An arginine stands out on the strands that form this site on single-stranded DNA-binding protein from Acetobacteraceae. Its charged side chain shares the surface with leucines, isoleucines and a phenylalanine.

Target sequence: MAQTLSLAIVIGNLGADPEIRTGQDGHRVAFFRLATDSHRTDTHTGRRVPQTVWHRIVCHNDFLTDLLERRARKGQLVFVRGAYEVRPGTDQGPPEPEIVVSAQDGDVRILTDTGR

Starting minibinder, 64 residues: SLIIRHKLLREVNRRNIAQLISYIKYKAPGNKRVQRKLAEIIGKLRITNIILSKKIRALERAAQ

Computed backbone of the complex, before any changes:
């Protein structure tokens, strides 16, 4: 099969301050969610229906994780570009999509100042 | 192939640039900080695509 690519961009509002966890190898990882608001067309009625989608973001880049810890706060507008991946489901829940910013690829940018 | 991967990434970058320009125009009018930060991202993507085009040309020549 030819080379493939899975990328996503999201500009959305941060749902809570990012959660920072330390992995087994000592690298720090940031977890957060972004809300995007859009519409979809109801196929039965043809009407546009409001839709909020929550996107799970996992950031493995040490510099960006440190920036997120220092500056990212609930409500800010954030740009993310990263790999679109689906975390496998378990018997406790369905597969969950994530956007992954790796150590080498992707980006996170805080677009607004915090109110604090 | 690496040529195909570079061409795919260049096309995704072109689409992302168009989407960000549209966002600046229609979703962030009057927000100069957001506009400036997104313009920086657009610039980086444009530079990346120049580099990708050079890499594609070099790889195509080497493959002939």
């Amino acid at each position: 099969m030819a080379q493939t690519l899975s990328l996503a961009i999201v500009i959305g509002n941060l749902g809570a301050d990012p959660e920072i966890r330390t992995g087994q190898d000592g690298h720090r990882v940031a977890f957060f969610r972004l809300a995007t608001d859009s519409h979809r067309t109801d196929t039965h009625t043809g009407r546009r229906v409001p839709q909020t989608v929550w996107h799970r973001i996992v950031c493995h880049n040490d510099f960006l994780t440190d920036l997120l810890e220092r500056r990212a706060r609930k409500g800010q507008l954030v740009f993310v570009r990263g790999a679109y991946e689906v975390r496998p489901g378990t018997d406790q829940g369905p597969p969950e999509p994530e956007i992954v910013v790796s150590a080498q690829d992707g980006d996170v940018r805080i677009l607004t100042d915090t109110g604090r | 192939s690496l040529i195909i991967r570079h061409k795919l990434l260049r096309e995704v970058n072109r689409r992302n640039i168009a989407q960000l320009i549209s966002y600046i125009k229609y979703k962030a009018p009057g927000n100069k900080r957001v506009q400036r930060k997104l313009a920086e991202i657009i610039g980086k993507l444009r530079i990346t695509n120049i580099i990708l085009s050079k890499k594609i040309r070099a790889l195509e020549r080497a493959a002939q």

That arginine is target R81. The binder meets the site with two helices: helix 1 hydrogen-bonds to R81 and reaches the target's N-terminal loop, while helix 2 lies against target L77, F79 and L111. All structures and outcomes here come from computation, and none is an experimental measurement. Each step mutates binder residues in the baseline, the best design so far.

## Step 1: L8F/R33K

L8F/R33K ranks lower than the starting design. Binder L8 rests against target T4, and binder R33 forms a salt bridge with target D113 while lying near the like-charged R71. The variant cannot be placed reliably, so neither mutation can be singled out.

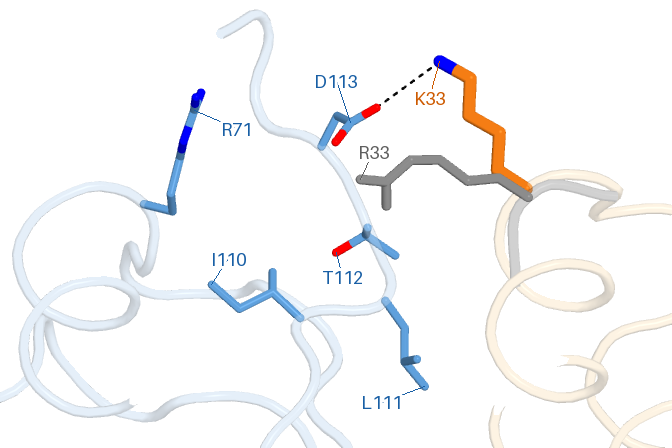
R33K near target R71 and D113, with the old side chain gray, the new one orange and target residues blue. Throughout, dashed lines are the polar contacts of just the one model drawn; the text counts only contacts that most of the models share.

## Step 2: K37A/L38A

With K37A/L38A, computed binding goes down. Both helix 2 residues cover target L111, and L38 also reaches target I11. No dependable pose emerges, perhaps because two alanines leave this hydrophobic patch uncovered.

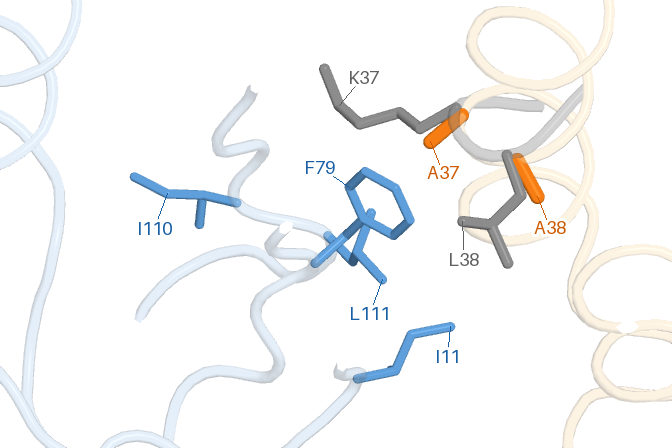
K37A/L38A laid onto the earlier pose, beside target I11 and L111.

## Step 3: L9W/L45Y

L9W/L45Y ranks higher and becomes the baseline. W9 keeps the leucine's contact with target L5. On helix 2, Y45 lies against target R81, which L45 only grazed; aromatic rings generally suit arginine's flat, charged end. Binder K44 also gains a salt bridge to target D107, although binder V12 and L38 lose their packing against target L5 and I11, respectively. This step alone cannot divide the credit.

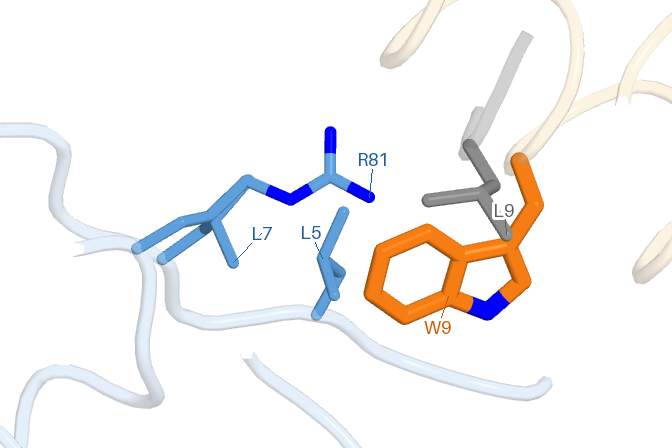
L9W with target L5, L7 and R81.

## Step 4: N16E/Y45L

Predicted binding is weaker for N16E/Y45L. Binder N16, on helix 1, touches target I9 and hydrogen-bonds to R81, so both mutations alter partners of that arginine. The variant's own contacts are uncertain.

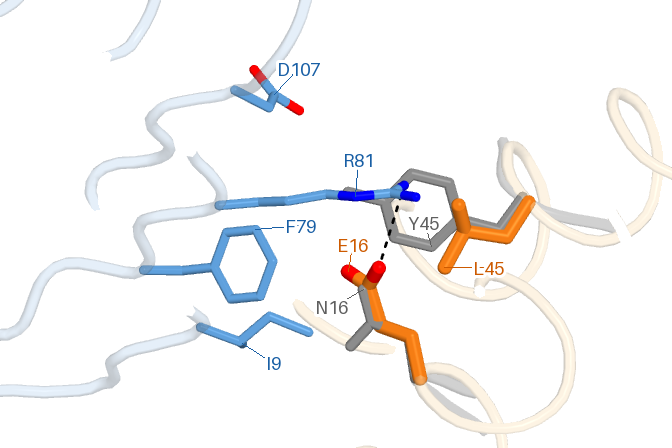
N16E/Y45L among target I9, F79, R81 and D107.

## Step 5: Y45L

Y45L alone ranks far lower. The ring against target R81 is gone, and the binder has no convincing placement. This isolates Y45 as important to the baseline, and suggests that its loss could account for step 4 without any harm from N16E.

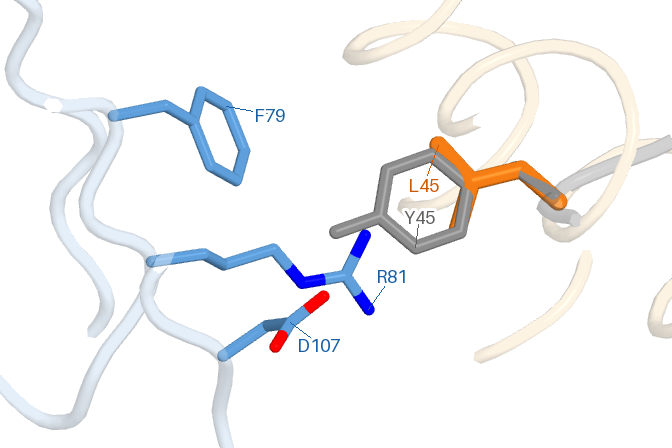
Y45L beside target F79, R81 and D107.

## Step 6: V12Q/Y45K

Predicted affinity decreases sharply with V12Q/Y45K. Binder V12 only brushes target L5, L7 and R81, whereas Y45 leans on R81. Lysine would put like charges together, but repulsion remains an inference without a trustworthy pose, and losing tyrosine may be enough.

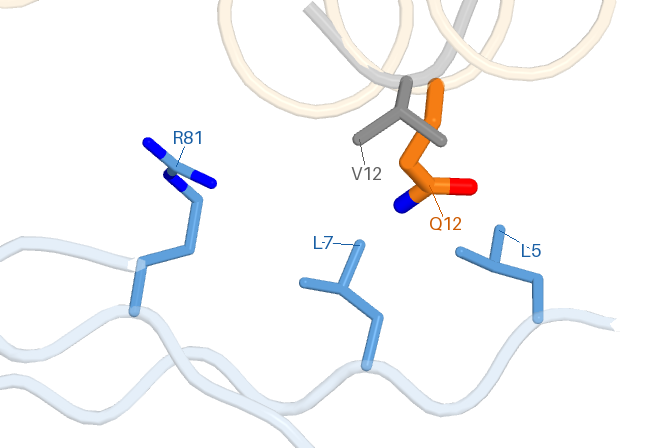
V12Q near target L5, L7 and R81.

## Step 7: R33Q/Y45L

R33Q/Y45L underperforms badly in silico. Neutral glutamine cannot keep the salt bridge to target D113, and leucine again removes the ring from R81. The new interface is unresolved. Since Y45L is already costly alone, we learn little about position 33.

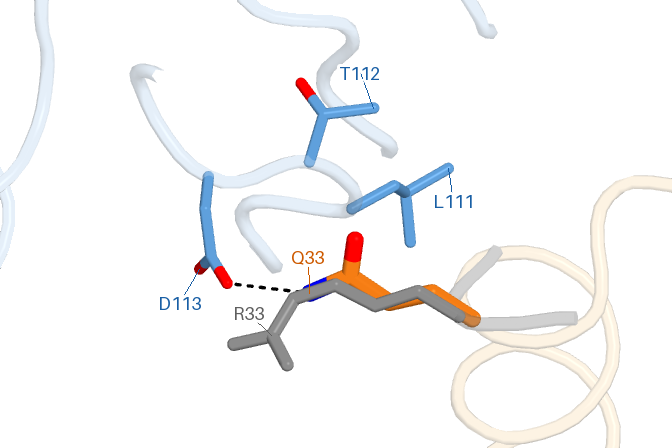
R33Q beside target L111, T112 and D113.

## Step 8: W9L/V12I

W9L/V12I ranks lower. It shrinks the side chain on target L5 and enlarges the one skimming L5, L7 and R81, leaving no clear binding mode. Y45 is still present, so tyrosine alone does not appear to secure the interface.

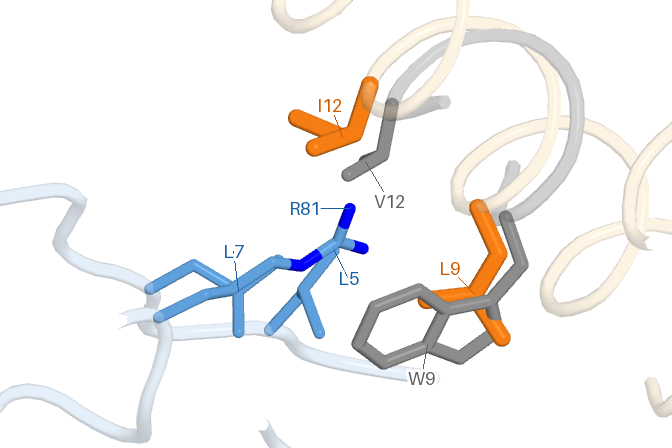
W9L/V12I facing target L5, L7 and R81.

## Step 9: I4S/N16D

Predicted affinity increases with I4S/N16D, and both mutations carry forward. D16 still touches target I9, but the hydrogen bond to R81 becomes a salt bridge. Binder L38 also regains target I11. Aspartate adds a complementary charge at nearly the same size, while position 4 has no lasting target contact before or after. N16D is therefore the likelier cause, though it is not tested alone.

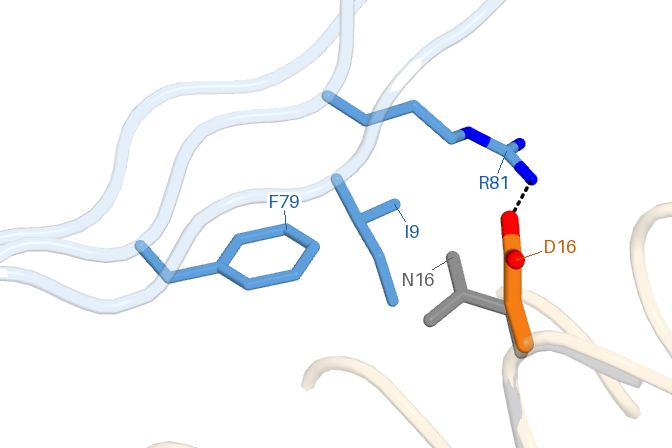
N16D with target I9, F79 and R81.

## Step 10: Y23F

Y23F leaves computed binding essentially unchanged, and the baseline keeps tyrosine. Either ring on helix 1 rests against target I11, which suggests that the hydroxyl contributes little.

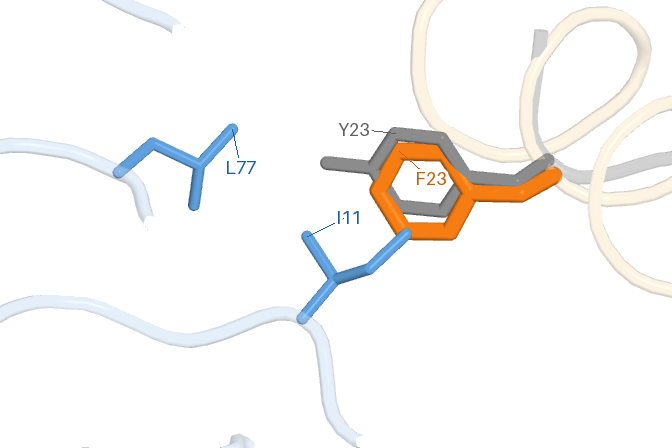
Y23F beside target I11 and L77.

## Step 11: L38F

Computed binding goes down steeply with L38F. Binder L38 fits against target I11 and L111, but the variant finds no reliable pose. Phenylalanine is also hydrophobic, so the probable problem is the size and rigidity of its ring.

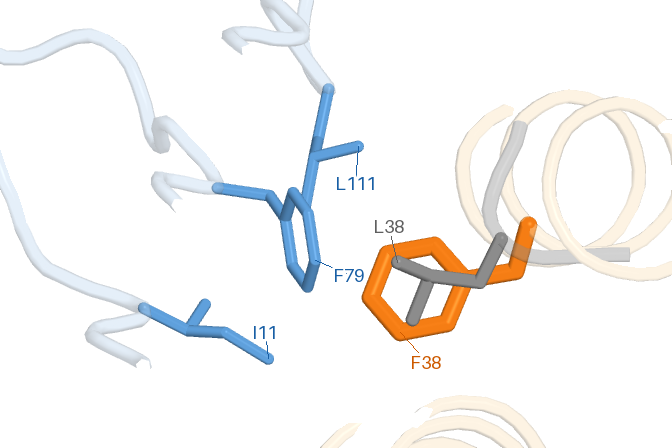
L38F among target I11, F79 and L111.

## Step 12: Y45E

Y45E ranks far lower. In the current baseline, Y45 both lies against target R81 and hydrogen-bonds to R81 and D107. Glutamate trades all this for a salt bridge to R81, while binder W9 loses target L7 and binder L38 loses target I11. Charge pairing here apparently cannot replace the ring and its hydroxyl.

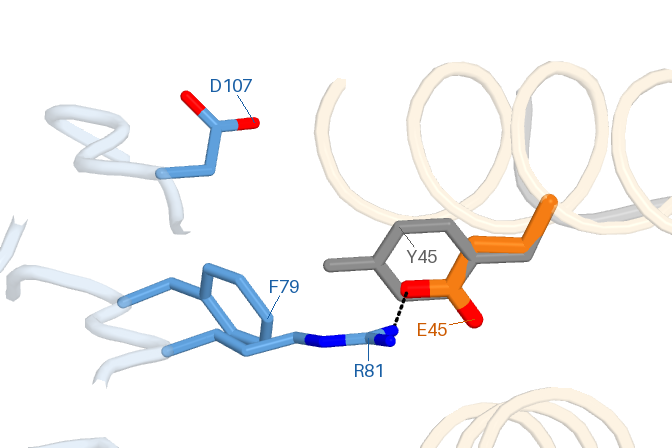
Y45E with target F79, R81 and D107.

## Step 13: N13V/Y23F

For N13V/Y23F, predicted binding is much weaker. Binder N13 hydrogen-bonds to target R81, which a valine side chain cannot do, and the variant's placement is doubtful. Because Y23F alone is neutral, N13V is the likely source of the loss.

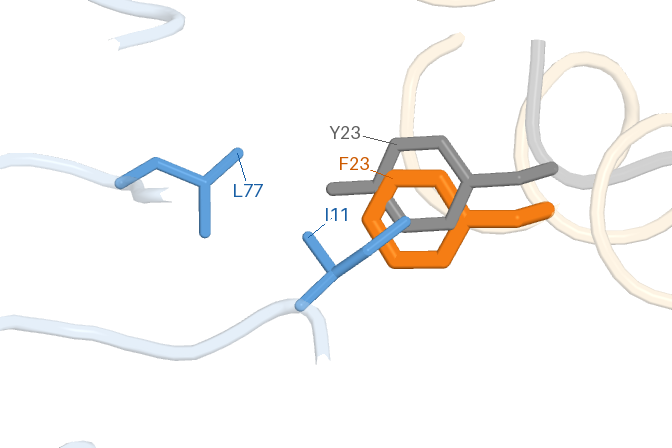
Y23F near target I11 and L77.

## Step 14: V12A

V12A outperforms the baseline in silico by a wide margin and replaces it. V12 by now presses against target L7, whereas alanine only skims L5, L7 and R81. Elsewhere on helix 1, L8 gains contacts with target Q3 and T4, and R15 gains a hydrogen bond to the backbone of target L7. The smaller side chain plausibly lets the helix settle better.

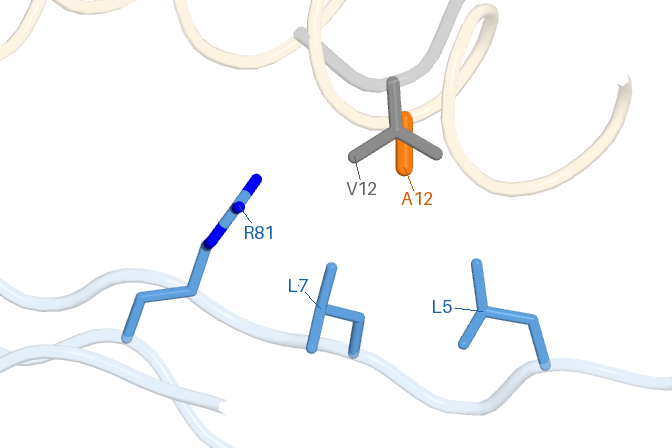
V12A facing target L5, L7 and R81.

## Step 15: D16E/K37L

Predicted affinity decreases greatly with D16E/K37L. Binder D16 touches target I9 and pairs with R81, while binder K37 lies on target L111. Glutamate may be too long, or branched leucine may fit poorly; with no credible pose, the contacts cannot decide.

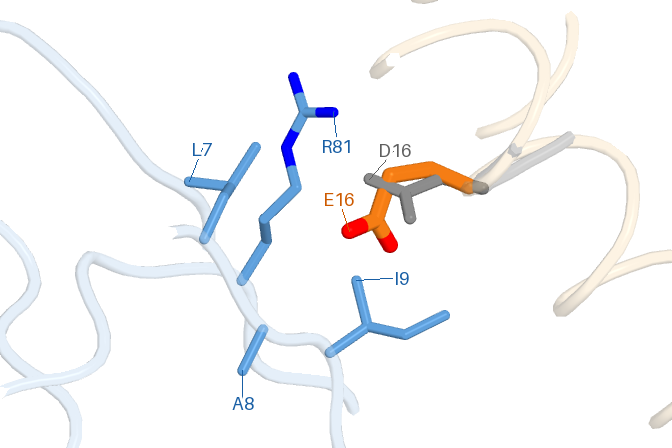
D16E laid onto the earlier pose, near target I9 and R81.

## Step 16: R15E/Y23L

R15E/Y23L ranks far lower. Glutamate cannot donate arginine's hydrogen bond to the target L7 backbone, and leucine removes the ring from target I11. Either could matter, as the resulting complex is too uncertain to read.

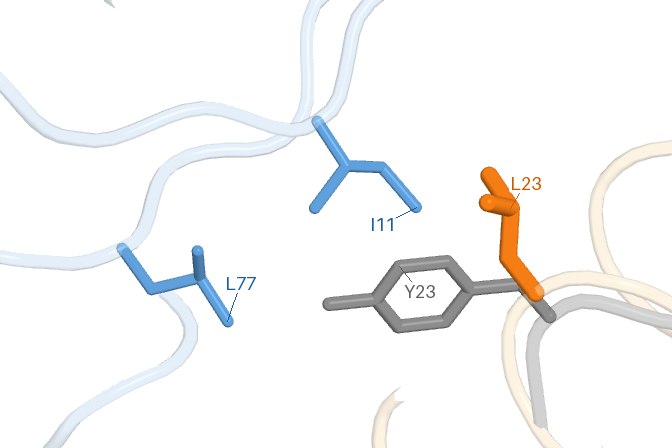
Y23L laid onto the earlier pose, beside target I11 and L77.

## Step 17: L8V/Y45V

L8V/Y45V strongly underperforms in silico. Binder L8 spans target Q3, T4 and L5, and Y45 links target R81 and D107. No firm pose remains. Valine is shorter and generally less suited to helices, which could hurt at either position.

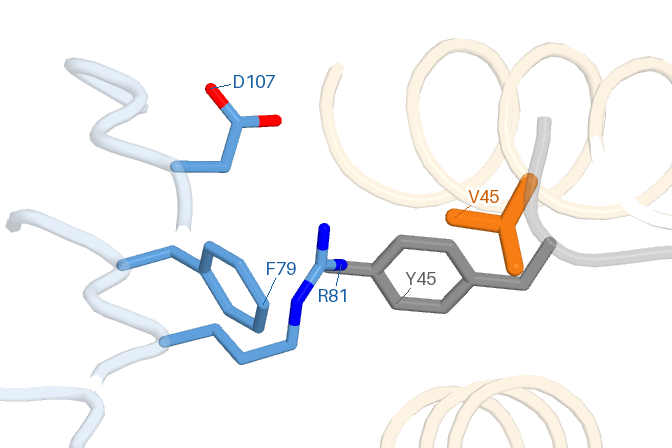
Y45V near target F79, R81 and D107.

## The final design

The best design is the one from step 14, carrying I4S/L9W/V12A/N16D/L45Y. It ranks far higher than the start, and its interface is predicted with confidence.

Final sequence: SLISRHKLWREANRRDIAQLISYIKYKAPGNKRVQRKLAEIIGKYRITNIILSKKIRALERAAQ

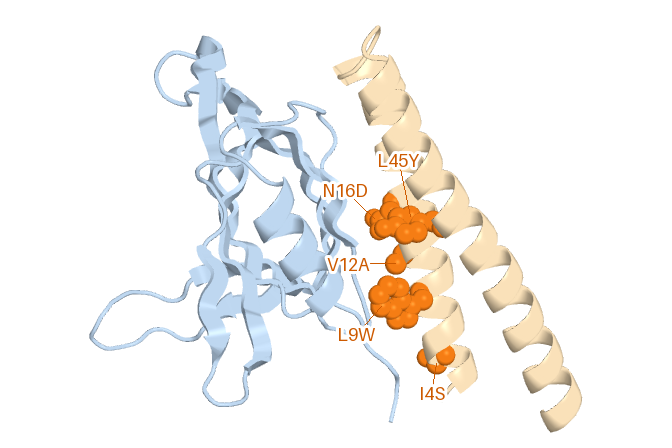
The final complex, with the target pale blue, the binder pale orange and side chains that differ from the start as orange spheres.

## What this target wants

The predictions favor surrounding target R81 with complementary partners: a hydrogen-bonding asparagine at binder position 13, a short acid at 16, and a tyrosine at 45 that also reaches target D107. The tyrosine has the most direct support.

Along helix 1, they favor a small residue at 12, with L8 and W9 against the target's N-terminal stretch and R15 reaching its backbone. Binder L20, Y23, V34, L38 and I41 cover the hydrophobic surface of target I11, L77, F79 and L111, helped by the long chain of K37. Position 23 accepts either tyrosine or phenylalanine. Binder R33 and K44 add salt bridges to target D113 and D107, though their separate contributions are untested.

The predictions disfavor a bulky ring at 38, leucine or glutamate at 45, and probably a nonpolar residue at 13 or added bulk at 12. Extra hydrophobic surface or a new salt bridge appears to help only where the side chain also fits.